The starting design was a 123-residue nanobody (VHH) modelled against a DUF1033 domain-containing protein from Granulicatella balaenopterae, with its CDR loops resting on a surface rich in acidic and aromatic residues.

Target sequence: MFQVKVMRGYSEPWWFFEDWQEDVINSQSYQGLATAKIAFNQLKEEYKVQFDHMKAKNNYCIAFWNDNDIEFCEECDDDVQIFTGILIVDQNNQLVIEKEVGEKSVKES

Starting nanobody: QVQLQESGGGLVQAGGSLRLSCAASERTFRLPAVGWFRQAPGREREFLAQIFWVGGRTYYAESVKDRTTISRDNAKNTVYLEMNNLNADDTGIYFCAARLGPGGDAPEDFDYWGQGTQVTVSS

In silico complex, binder last:
């Protein structure tokens, strides 16, 4: 069982703060990973048209945003960027990551 | 343009603690996160921690999370790093860095860097 989730909030989707699920605005369940990947990629292509910017942490965790999607955050005393995230998690809400040869941080290159 | 100034480095005894400060020059500039890295002799820069201006949430490298605290003082536009129970492997140059946009925990995600402050742990 896998879920494709859409998140909206003040942070990118890959941090998994203790309250991260409060930012989830949509979740769809799939029996198999292959079906979840198809649905994720469909959302990814739709969002690439809808948003000005995107950044991926790995294959199945992506942040999207528009420069003008900001709001005042009273606790921050500042305007903040709003992000829309998409990700695939397993039944334990653990991020799905494809296995990589020569294990390194994806950000090191 | 954001300027970052670290302070608080120096010589520390093994088992002791450090408290580093990073003063940022601009208050009206949106900074998603400010973080700390270190570079031990002969090694690559290593992510330690970052604090998000939104909600003051924190994120720590697994290797140091049990003895490290990052915090901020909004009135002073300053970010702090505390690390306890130091050992020789903690010797290195500690850098404050800021991200102007979305990113992760890699050095290339950070746009502005301080000059670094040396921390040396002696036995």
């Amino acid at each position: 069982m896998f879920q494709v989730k859409v998140m909206r909030g003040y942070s990118e989707p890959w941090w998994f703060f203790e309250d991260w699920q409060e930012d989830v605005i949509n979740s769809q369940s799939y029996q198999g990973l292959a079906t979840a990947k198809i649905a994720f990629n469909q959302l990814k292509e739709e969002y690439k048209v809808q948003f000005d910017h995107m950044k991926a942490k790995n294959n199945y965790c992506i942040a999207f945003w528009n420069d003008n999607d900001i709001e005042f955050c009273e606790e921050c005393d500042d305007d903040v960027q709003i992000f829309t995230g998409i990700l695939i998690v397993d039944q334990n809400n653990q991020l799905v990551i494809e296995k990589e040869v020569g294990e390194k941080s994806v950000k090191e290159s | 343009q954001v300027q970052l100034q670290e302070s608080g480095g120096g010589l520390v005894q093994a088992g002791g603690s450090l408290r580093l400060s990073c003063a940022a020059s601009e208050r009206t500039f949106r900074l998603p996160a400010v973080g700390w890295f270190r570079q031990a002799p002969g090694r690559e820069r290593e992510f330690l921690a970052q604090i998000f201006w939104v909600g003051g949430r924190t994120y720590y490298a697994e290797s140091v999370k049990d003895r490290t605290t990052i915090s901020r003082d909004n009135a002073k536009n300053t970010v702090y790093l505390e690390m306890n129970n130091l050992n020789a492997d903690d010797t290195g140059i500690y850098f404050c860095a800021a991200r102007l946009g979305p990113g992760g925990d890699a050095p290339e995600d950070f746009d502005y860097w301080g000059q670094g402050t040396q921390v040396t742990v002696s036995s």

Residues are numbered sequentially along each chain, not by an antibody scheme. In CDR2, Gln50, Phe52 and Tyr59 gathered around target Trp15, while Phe52 and Arg57 lay against target Phe17. Arg57 also paired with target Asp19, Val54 met target Tyr10, Cys76 and Val80, and the Gly55 backbone hydrogen-bonded to target Glu75. In CDR3, Arg99 and Asp109 formed salt bridges with target Glu12 and Lys55, respectively. Pro102 rested on target Glu12, Trp65 and Phe83, and the Gly103 backbone bonded to target Glu12 and Trp14. From CDR1, Arg30 touched target Asp79.

All structures and binding effects here are predictions and may be mistaken. Each round mutated the best design so far, called the parent sequence.

Round 1 introduced p.Gly55Arg in CDR2, and the predicted effect was strongly positive. Where glycine had offered only a backbone hydrogen bond, arginine lay against target Tyr10 and Glu75 and formed a salt bridge with the latter, a plausible match for this acidic patch. Binder Arg30 and Trp53 also gained hydrogen bonds to the target's Asp77 backbone and Asp78, respectively. This variant became the parent sequence.

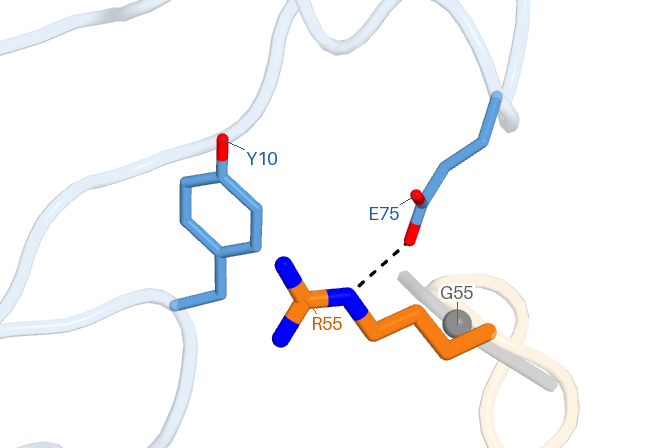
Binder p.Gly55Arg beside target Tyr10 and Glu75, with the old side chain gray, the new one orange and target residues blue. Only one of the repeated predictions is pictured each time, with dashes for its possible hydrogen bonds; some don't hold up in repeat predictions, and the text doesn't count them.

In round 2, p.Asp109Thr in CDR3 scored far below the parent sequence. Aspartate had paired with target Lys55, a salt bridge that neutral threonine cannot make, and the variant could not be placed reliably on the target.

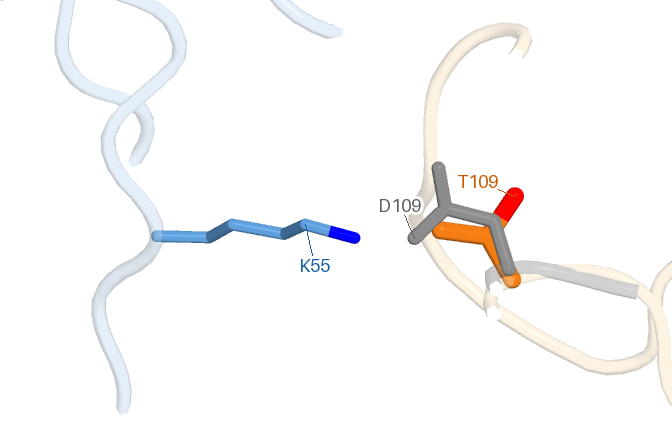
Binder p.Asp109Thr laid onto the parent's pose, near target Lys55.

Round 3 tested p.Arg55His/p.Arg57Val in CDR2, which was predicted to destabilize the complex severely. The arginines had linked to target Glu75 and Asp19 while covering Tyr10 and Phe17. No dependable binding geometry emerged without them, perhaps because both replacements are shorter and largely uncharged.

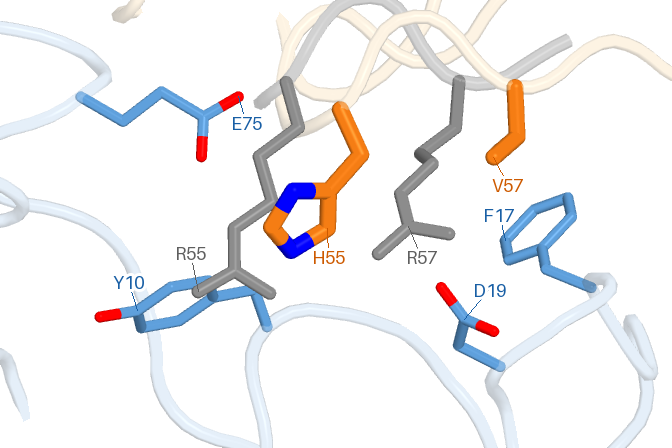
Binder p.Arg55His/p.Arg57Val with target Tyr10, Phe17, Asp19 and Glu75.

For p.Arg30Glu/p.Pro102Tyr in round 4, the predicted effect was negative. In CDR1, Arg30 had bonded to the target's Asp77 backbone and paired with Asp78, whereas glutamate put a like charge beside Asp78. In CDR3, tyrosine kept the contacts with target Trp65 and Phe83 and added Gln81 and a backbone bond to Lys55, but binder Asp109 lost its salt bridge. Either mutation could have been responsible.

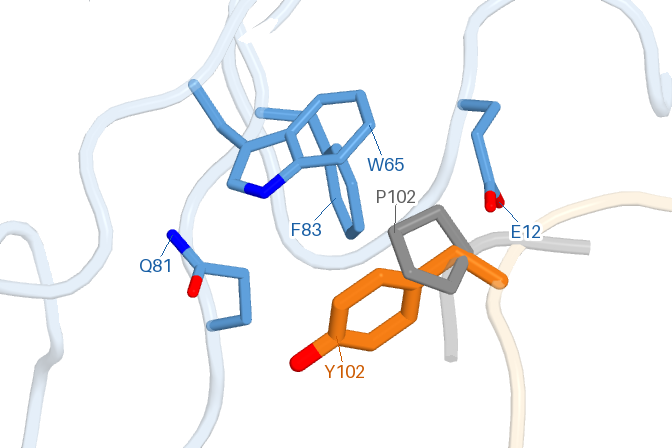
Binder p.Pro102Tyr among target Glu12, Trp65, Gln81 and Phe83.

Round 5 made p.Pro102Val alone and scored about level with the parent sequence, which was retained. Valine preserved the packing against target Trp65 and Phe83 and also reached Glu12, Trp14 and Lys55. Another compact nonpolar residue apparently fitted, although the added contacts brought no advantage.

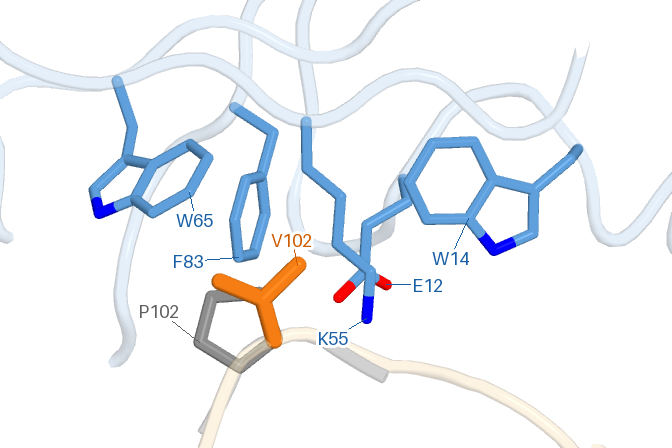
Binder p.Pro102Val with target Glu12, Trp14, Lys55, Trp65 and Phe83.

The CDR3 mutation p.Asp105Leu, in round 6, was predicted to diminish binding sharply. In the parent sequence, Asp105 formed a salt bridge with target Lys57. Leucine has a similar shape but no charge, which may explain why the model found no convincing complex.

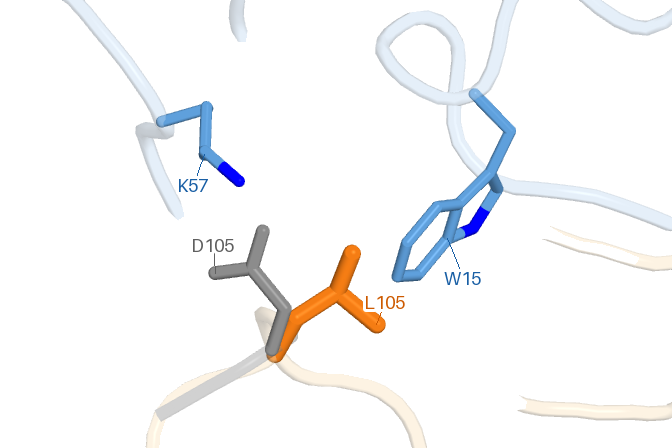
Binder p.Asp105Leu laid onto the parent's pose, near target Trp15 and Lys57.

Round 7 brought p.Gln50Arg to CDR2, with a strongly negative predicted effect. Glutamine had rested against target Trp15, and with arginine the nanobody's placement became uncertain. Despite the acidic residues elsewhere, this spot may not accommodate a longer, charged side chain.

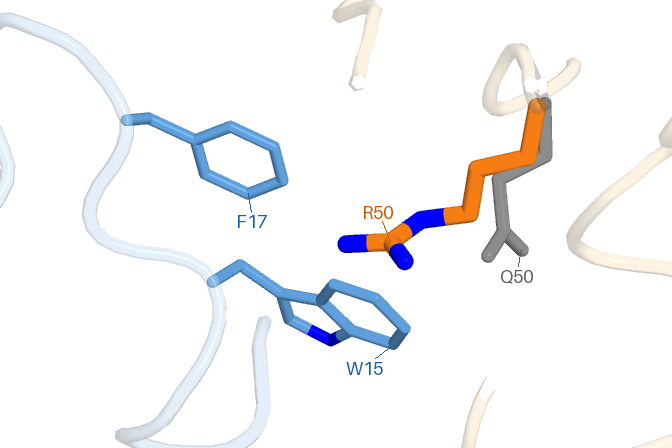
Binder p.Gln50Arg laid onto the parent's pose, near target Trp15 and Phe17.

In round 8, p.Arg55Gly/p.Leu100Val scored below the parent sequence. Restoring glycine exchanged the packing on target Tyr10 and the salt bridge with Glu75 for the original backbone bond. CDR3 position 100 made no consistent contact with either side chain, so the reversal of round 1 was the likelier cause.

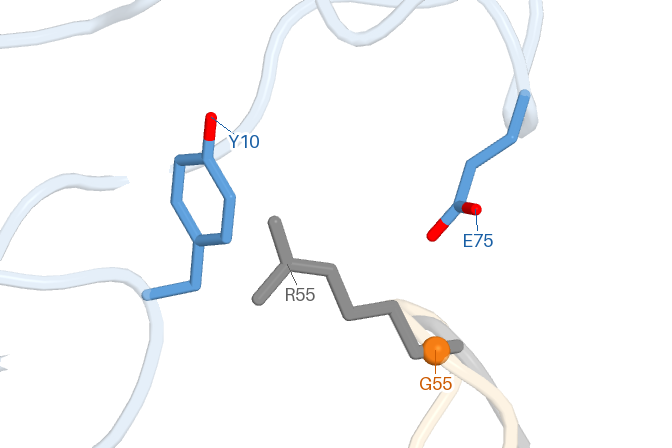
Binder p.Arg55Gly beside target Tyr10 and Glu75.

Round 9 tested p.Gly103Pro in CDR3, predicted to destabilize the complex greatly. The glycine backbone had hydrogen-bonded to target Glu12 and Trp14. Proline lacks an amide hydrogen and restricts backbone angles, and either property could account for the absence of a well-defined bound structure.

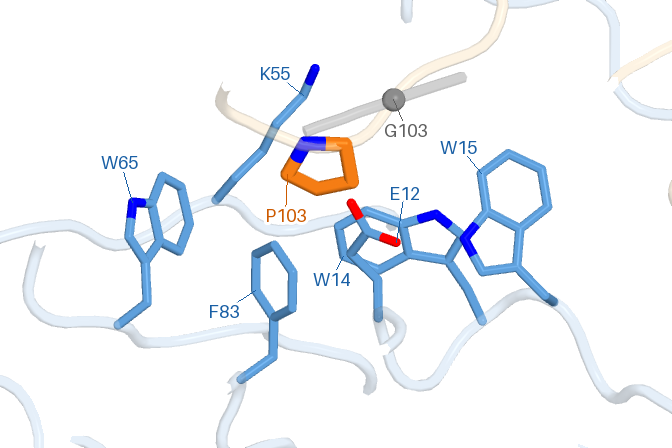
Binder p.Gly103Pro among target Glu12, Trp14, Trp15, Lys55, Trp65 and Phe83.

With p.Asp109Val in round 10, the predicted effect was strongly negative. As with threonine, no reliable placement was found. A polar and a nonpolar replacement had now fared alike, suggesting that the negative charge facing target Lys55 was what mattered.

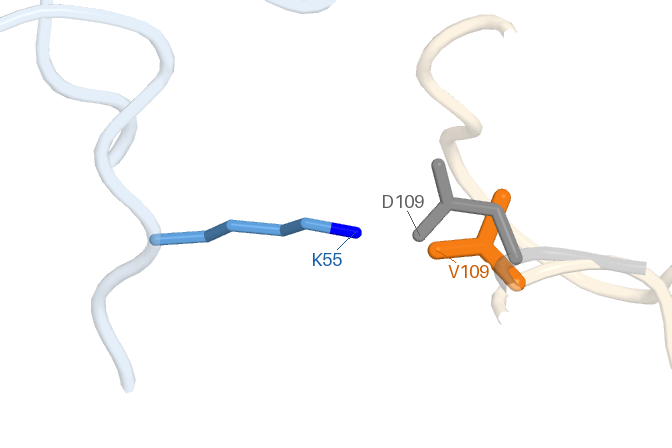
Binder p.Asp109Val laid onto the parent's pose, near target Lys55.

Round 11 combined p.Arg99Ile/p.Gly104Ala in CDR3 and scored far below the parent sequence. Arg99 had only grazed target Glu12 and Trp15, and Gly104 target Trp15 and Lys55. Such faint contacts did not explain why the variant lacked a credible complex, though the loop's shape may have changed.

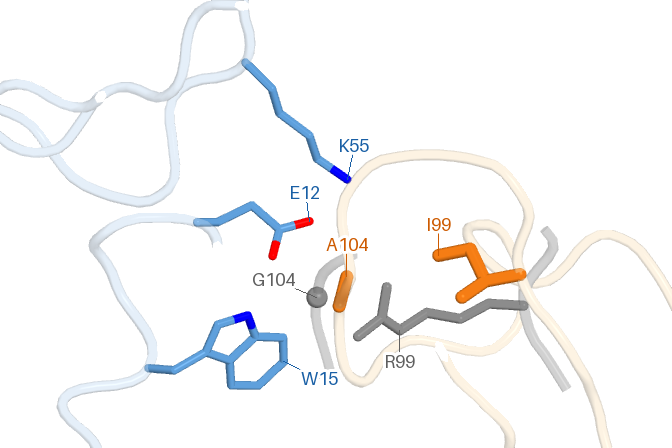
Binder p.Arg99Ile/p.Gly104Ala with target Glu12, Trp15 and Lys55.

In round 12, p.Arg30Gly in CDR1 was predicted to diminish binding. Glycine kept neither the hydrogen bond to target Asp77 nor the salt bridge with Asp78. Binder Trp53 and Arg55 also lost their polar links to target Asp78 and Glu75, and a new pairing of binder Arg57 with target Asp23 apparently did not compensate.

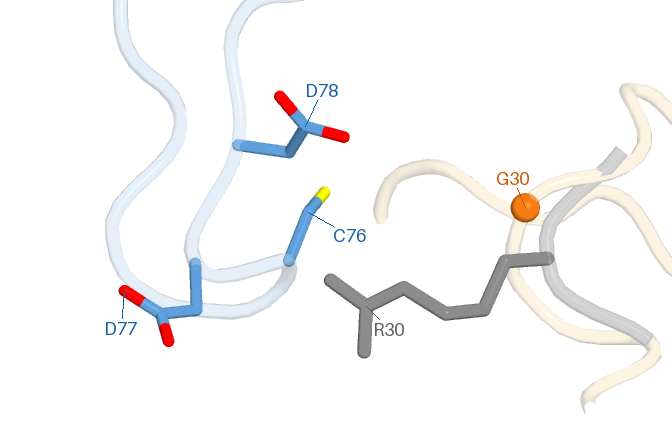
Binder p.Arg30Gly beside target Cys76, Asp77 and Asp78.

Round 13 examined p.Arg55His alone, which scored below the parent sequence. Histidine still lay against target Tyr10 but lost Glu75, consistent with a preference for arginine's reach and charge. The decline was milder than in round 3, suggesting that replacing binder Arg57 had added to the damage there.

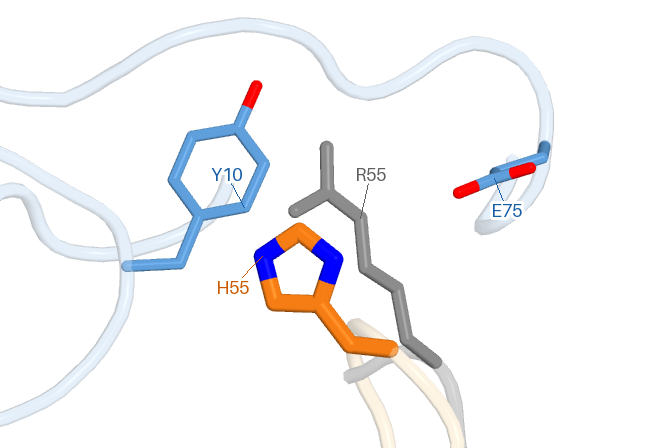
Binder p.Arg55His beside target Tyr10 and Glu75.

For round 14, p.Arg30Lys/p.Trp53Arg had an essentially neutral predicted effect and was not kept. In CDR2, Arg53 replaced tryptophan's hydrogen bond to target Asp78 with a salt bridge and bonded to the Cys76 backbone. However, binder Lys30 merely brushed Asp78, and binder Arg55 traded its salt bridge with target Glu75 for a backbone bond. Gains and losses may have cancelled.

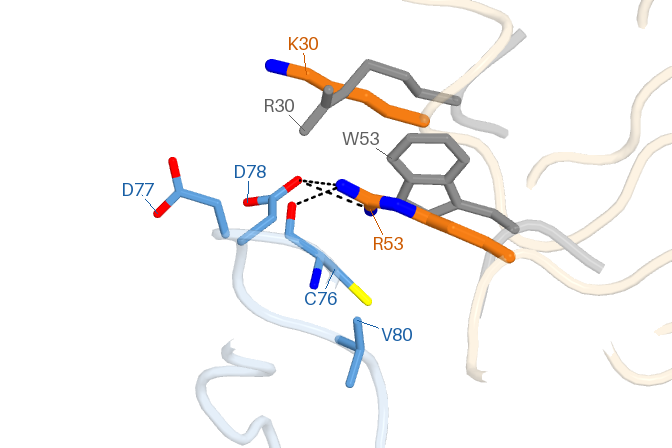
Binder p.Arg30Lys/p.Trp53Arg with target Cys76, Asp77, Asp78 and Val80.

Round 15 tested p.Phe29Ser/p.Trp53Arg, which was predicted to boost binding greatly. In CDR1, the small serine settled against target Cys76, whereas phenylalanine had made no lasting contact. Binder Arg53 paired with target Asp78, bonded to the Asp79 backbone and lay along Cys76 and Val80. Binder Arg27 and Arg30 both gained salt bridges with target Asp77, although Arg55 again exchanged its salt bridge for a backbone bond.

The cluster of arginines plausibly complemented this run of aspartates. The contrast with round 14 could reflect Ser29, the retained Arg30 or both, and neither mutation was tested alone. This variant became the parent sequence.

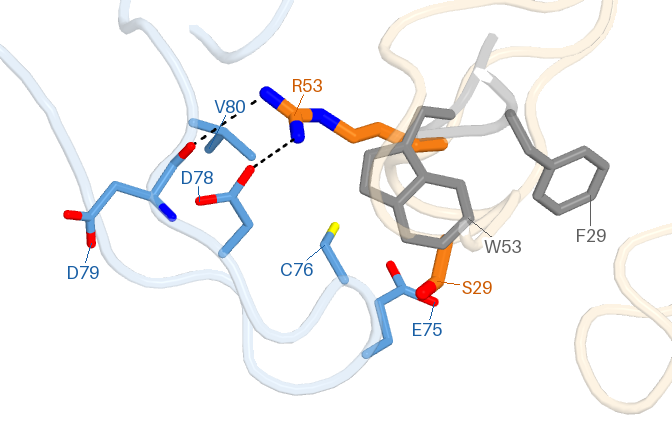
Binder p.Phe29Ser/p.Trp53Arg with target Glu75, Cys76, Asp78, Asp79 and Val80.

In round 16, p.Phe52Val/p.Gly104Leu scored far below the new parent sequence. The smaller valine in CDR2 kept target Trp15 but lost Phe17. In CDR3, leucine pressed against target Trp14, Trp15 and Lys57, which glycine had only skimmed, and binder Asp105 lost its salt bridge with Lys57. Reduced aromatic packing, crowding or both may have outweighed new contacts by binder Arg99 and Pro102.

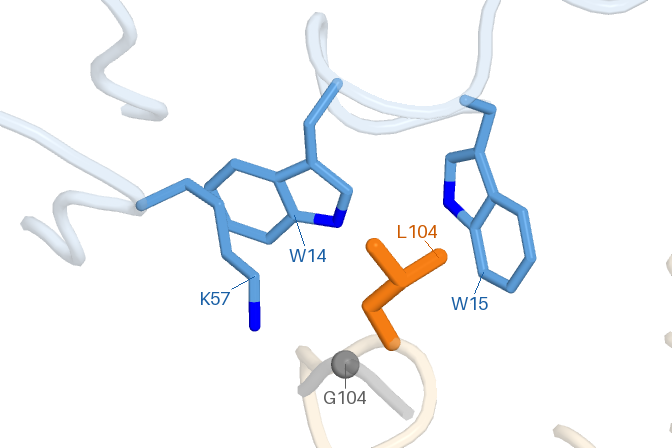
Binder p.Gly104Leu beside target Trp14, Trp15 and Lys57.

Round 17 introduced p.Ser29Thr/p.Phe52Trp and left predicted binding about unchanged. Threonine stayed against target Cys76 and added a hydrogen bond to its backbone, while tryptophan covered target Trp15 and Phe17 as phenylalanine had. Binder Arg57 and Arg99 gained salt bridges, but Gln50 and Arg53 lost packing contacts. These conservative mutations seemed tolerated together but were not carried forward.

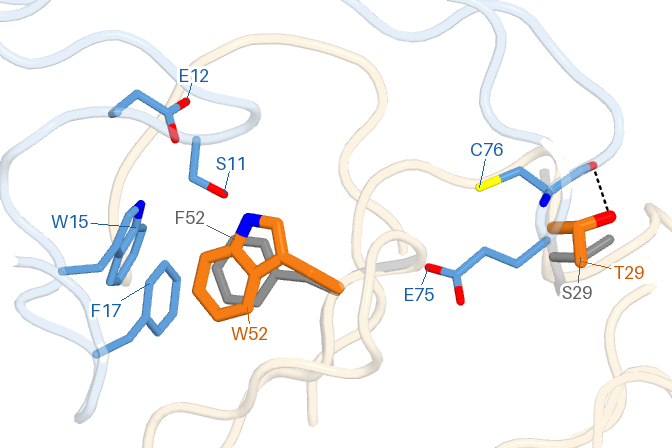
Binder p.Ser29Thr/p.Phe52Trp with target residues including Trp15, Phe17, Glu75 and Cys76.

The best design came from round 15 and carried p.Phe29Ser/p.Trp53Arg/p.Gly55Arg. It scored far above the starting nanobody, and its interface was predicted with confidence.

Final nanobody: QVQLQESGGGLVQAGGSLRLSCAASERTSRLPAVGWFRQAPGREREFLAQIFRVRGRTYYAESVKDRTTISRDNAKNTVYLEMNNLNADDTGIYFCAARLGPGGDAPEDFDYWGQGTQVTVSS

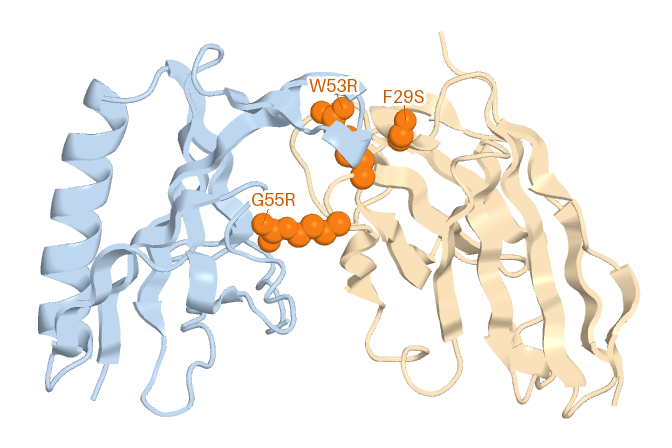
The final complex, with the target pale blue, the binder pale orange and the side chains that differ from the start as orange spheres.

Overall, the predictions favored long, positively charged binder side chains facing the target's acidic stretch from Glu75 to Asp79. Arginines at 27, 30, 53 and 55 served there, alongside a small polar residue at 29, while Arg57 reached target Asp19. Target Lys55 and Lys57 called for the opposite charge, supplied by binder Asp109 and Asp105. Around target Trp15 and Phe17, the favored binder had an aromatic residue at 52, flanked by Gln50 and Tyr59. Compact nonpolar residues filled the remaining sites, with Val54 against target Tyr10 and Val80, and proline or valine at 102 against target Trp65 and Phe83, next to the backbone bonds of binder Gly103.

The predictions disfavored neutralizing binder Asp105 or Asp109, removing the positive charge at 30 or 55, and placing arginine at 50 or proline at 103. Valine at 52 or 57, tyrosine at 102, isoleucine at 99 and larger residues at 104 also warranted caution, although each was seen only alongside another mutation.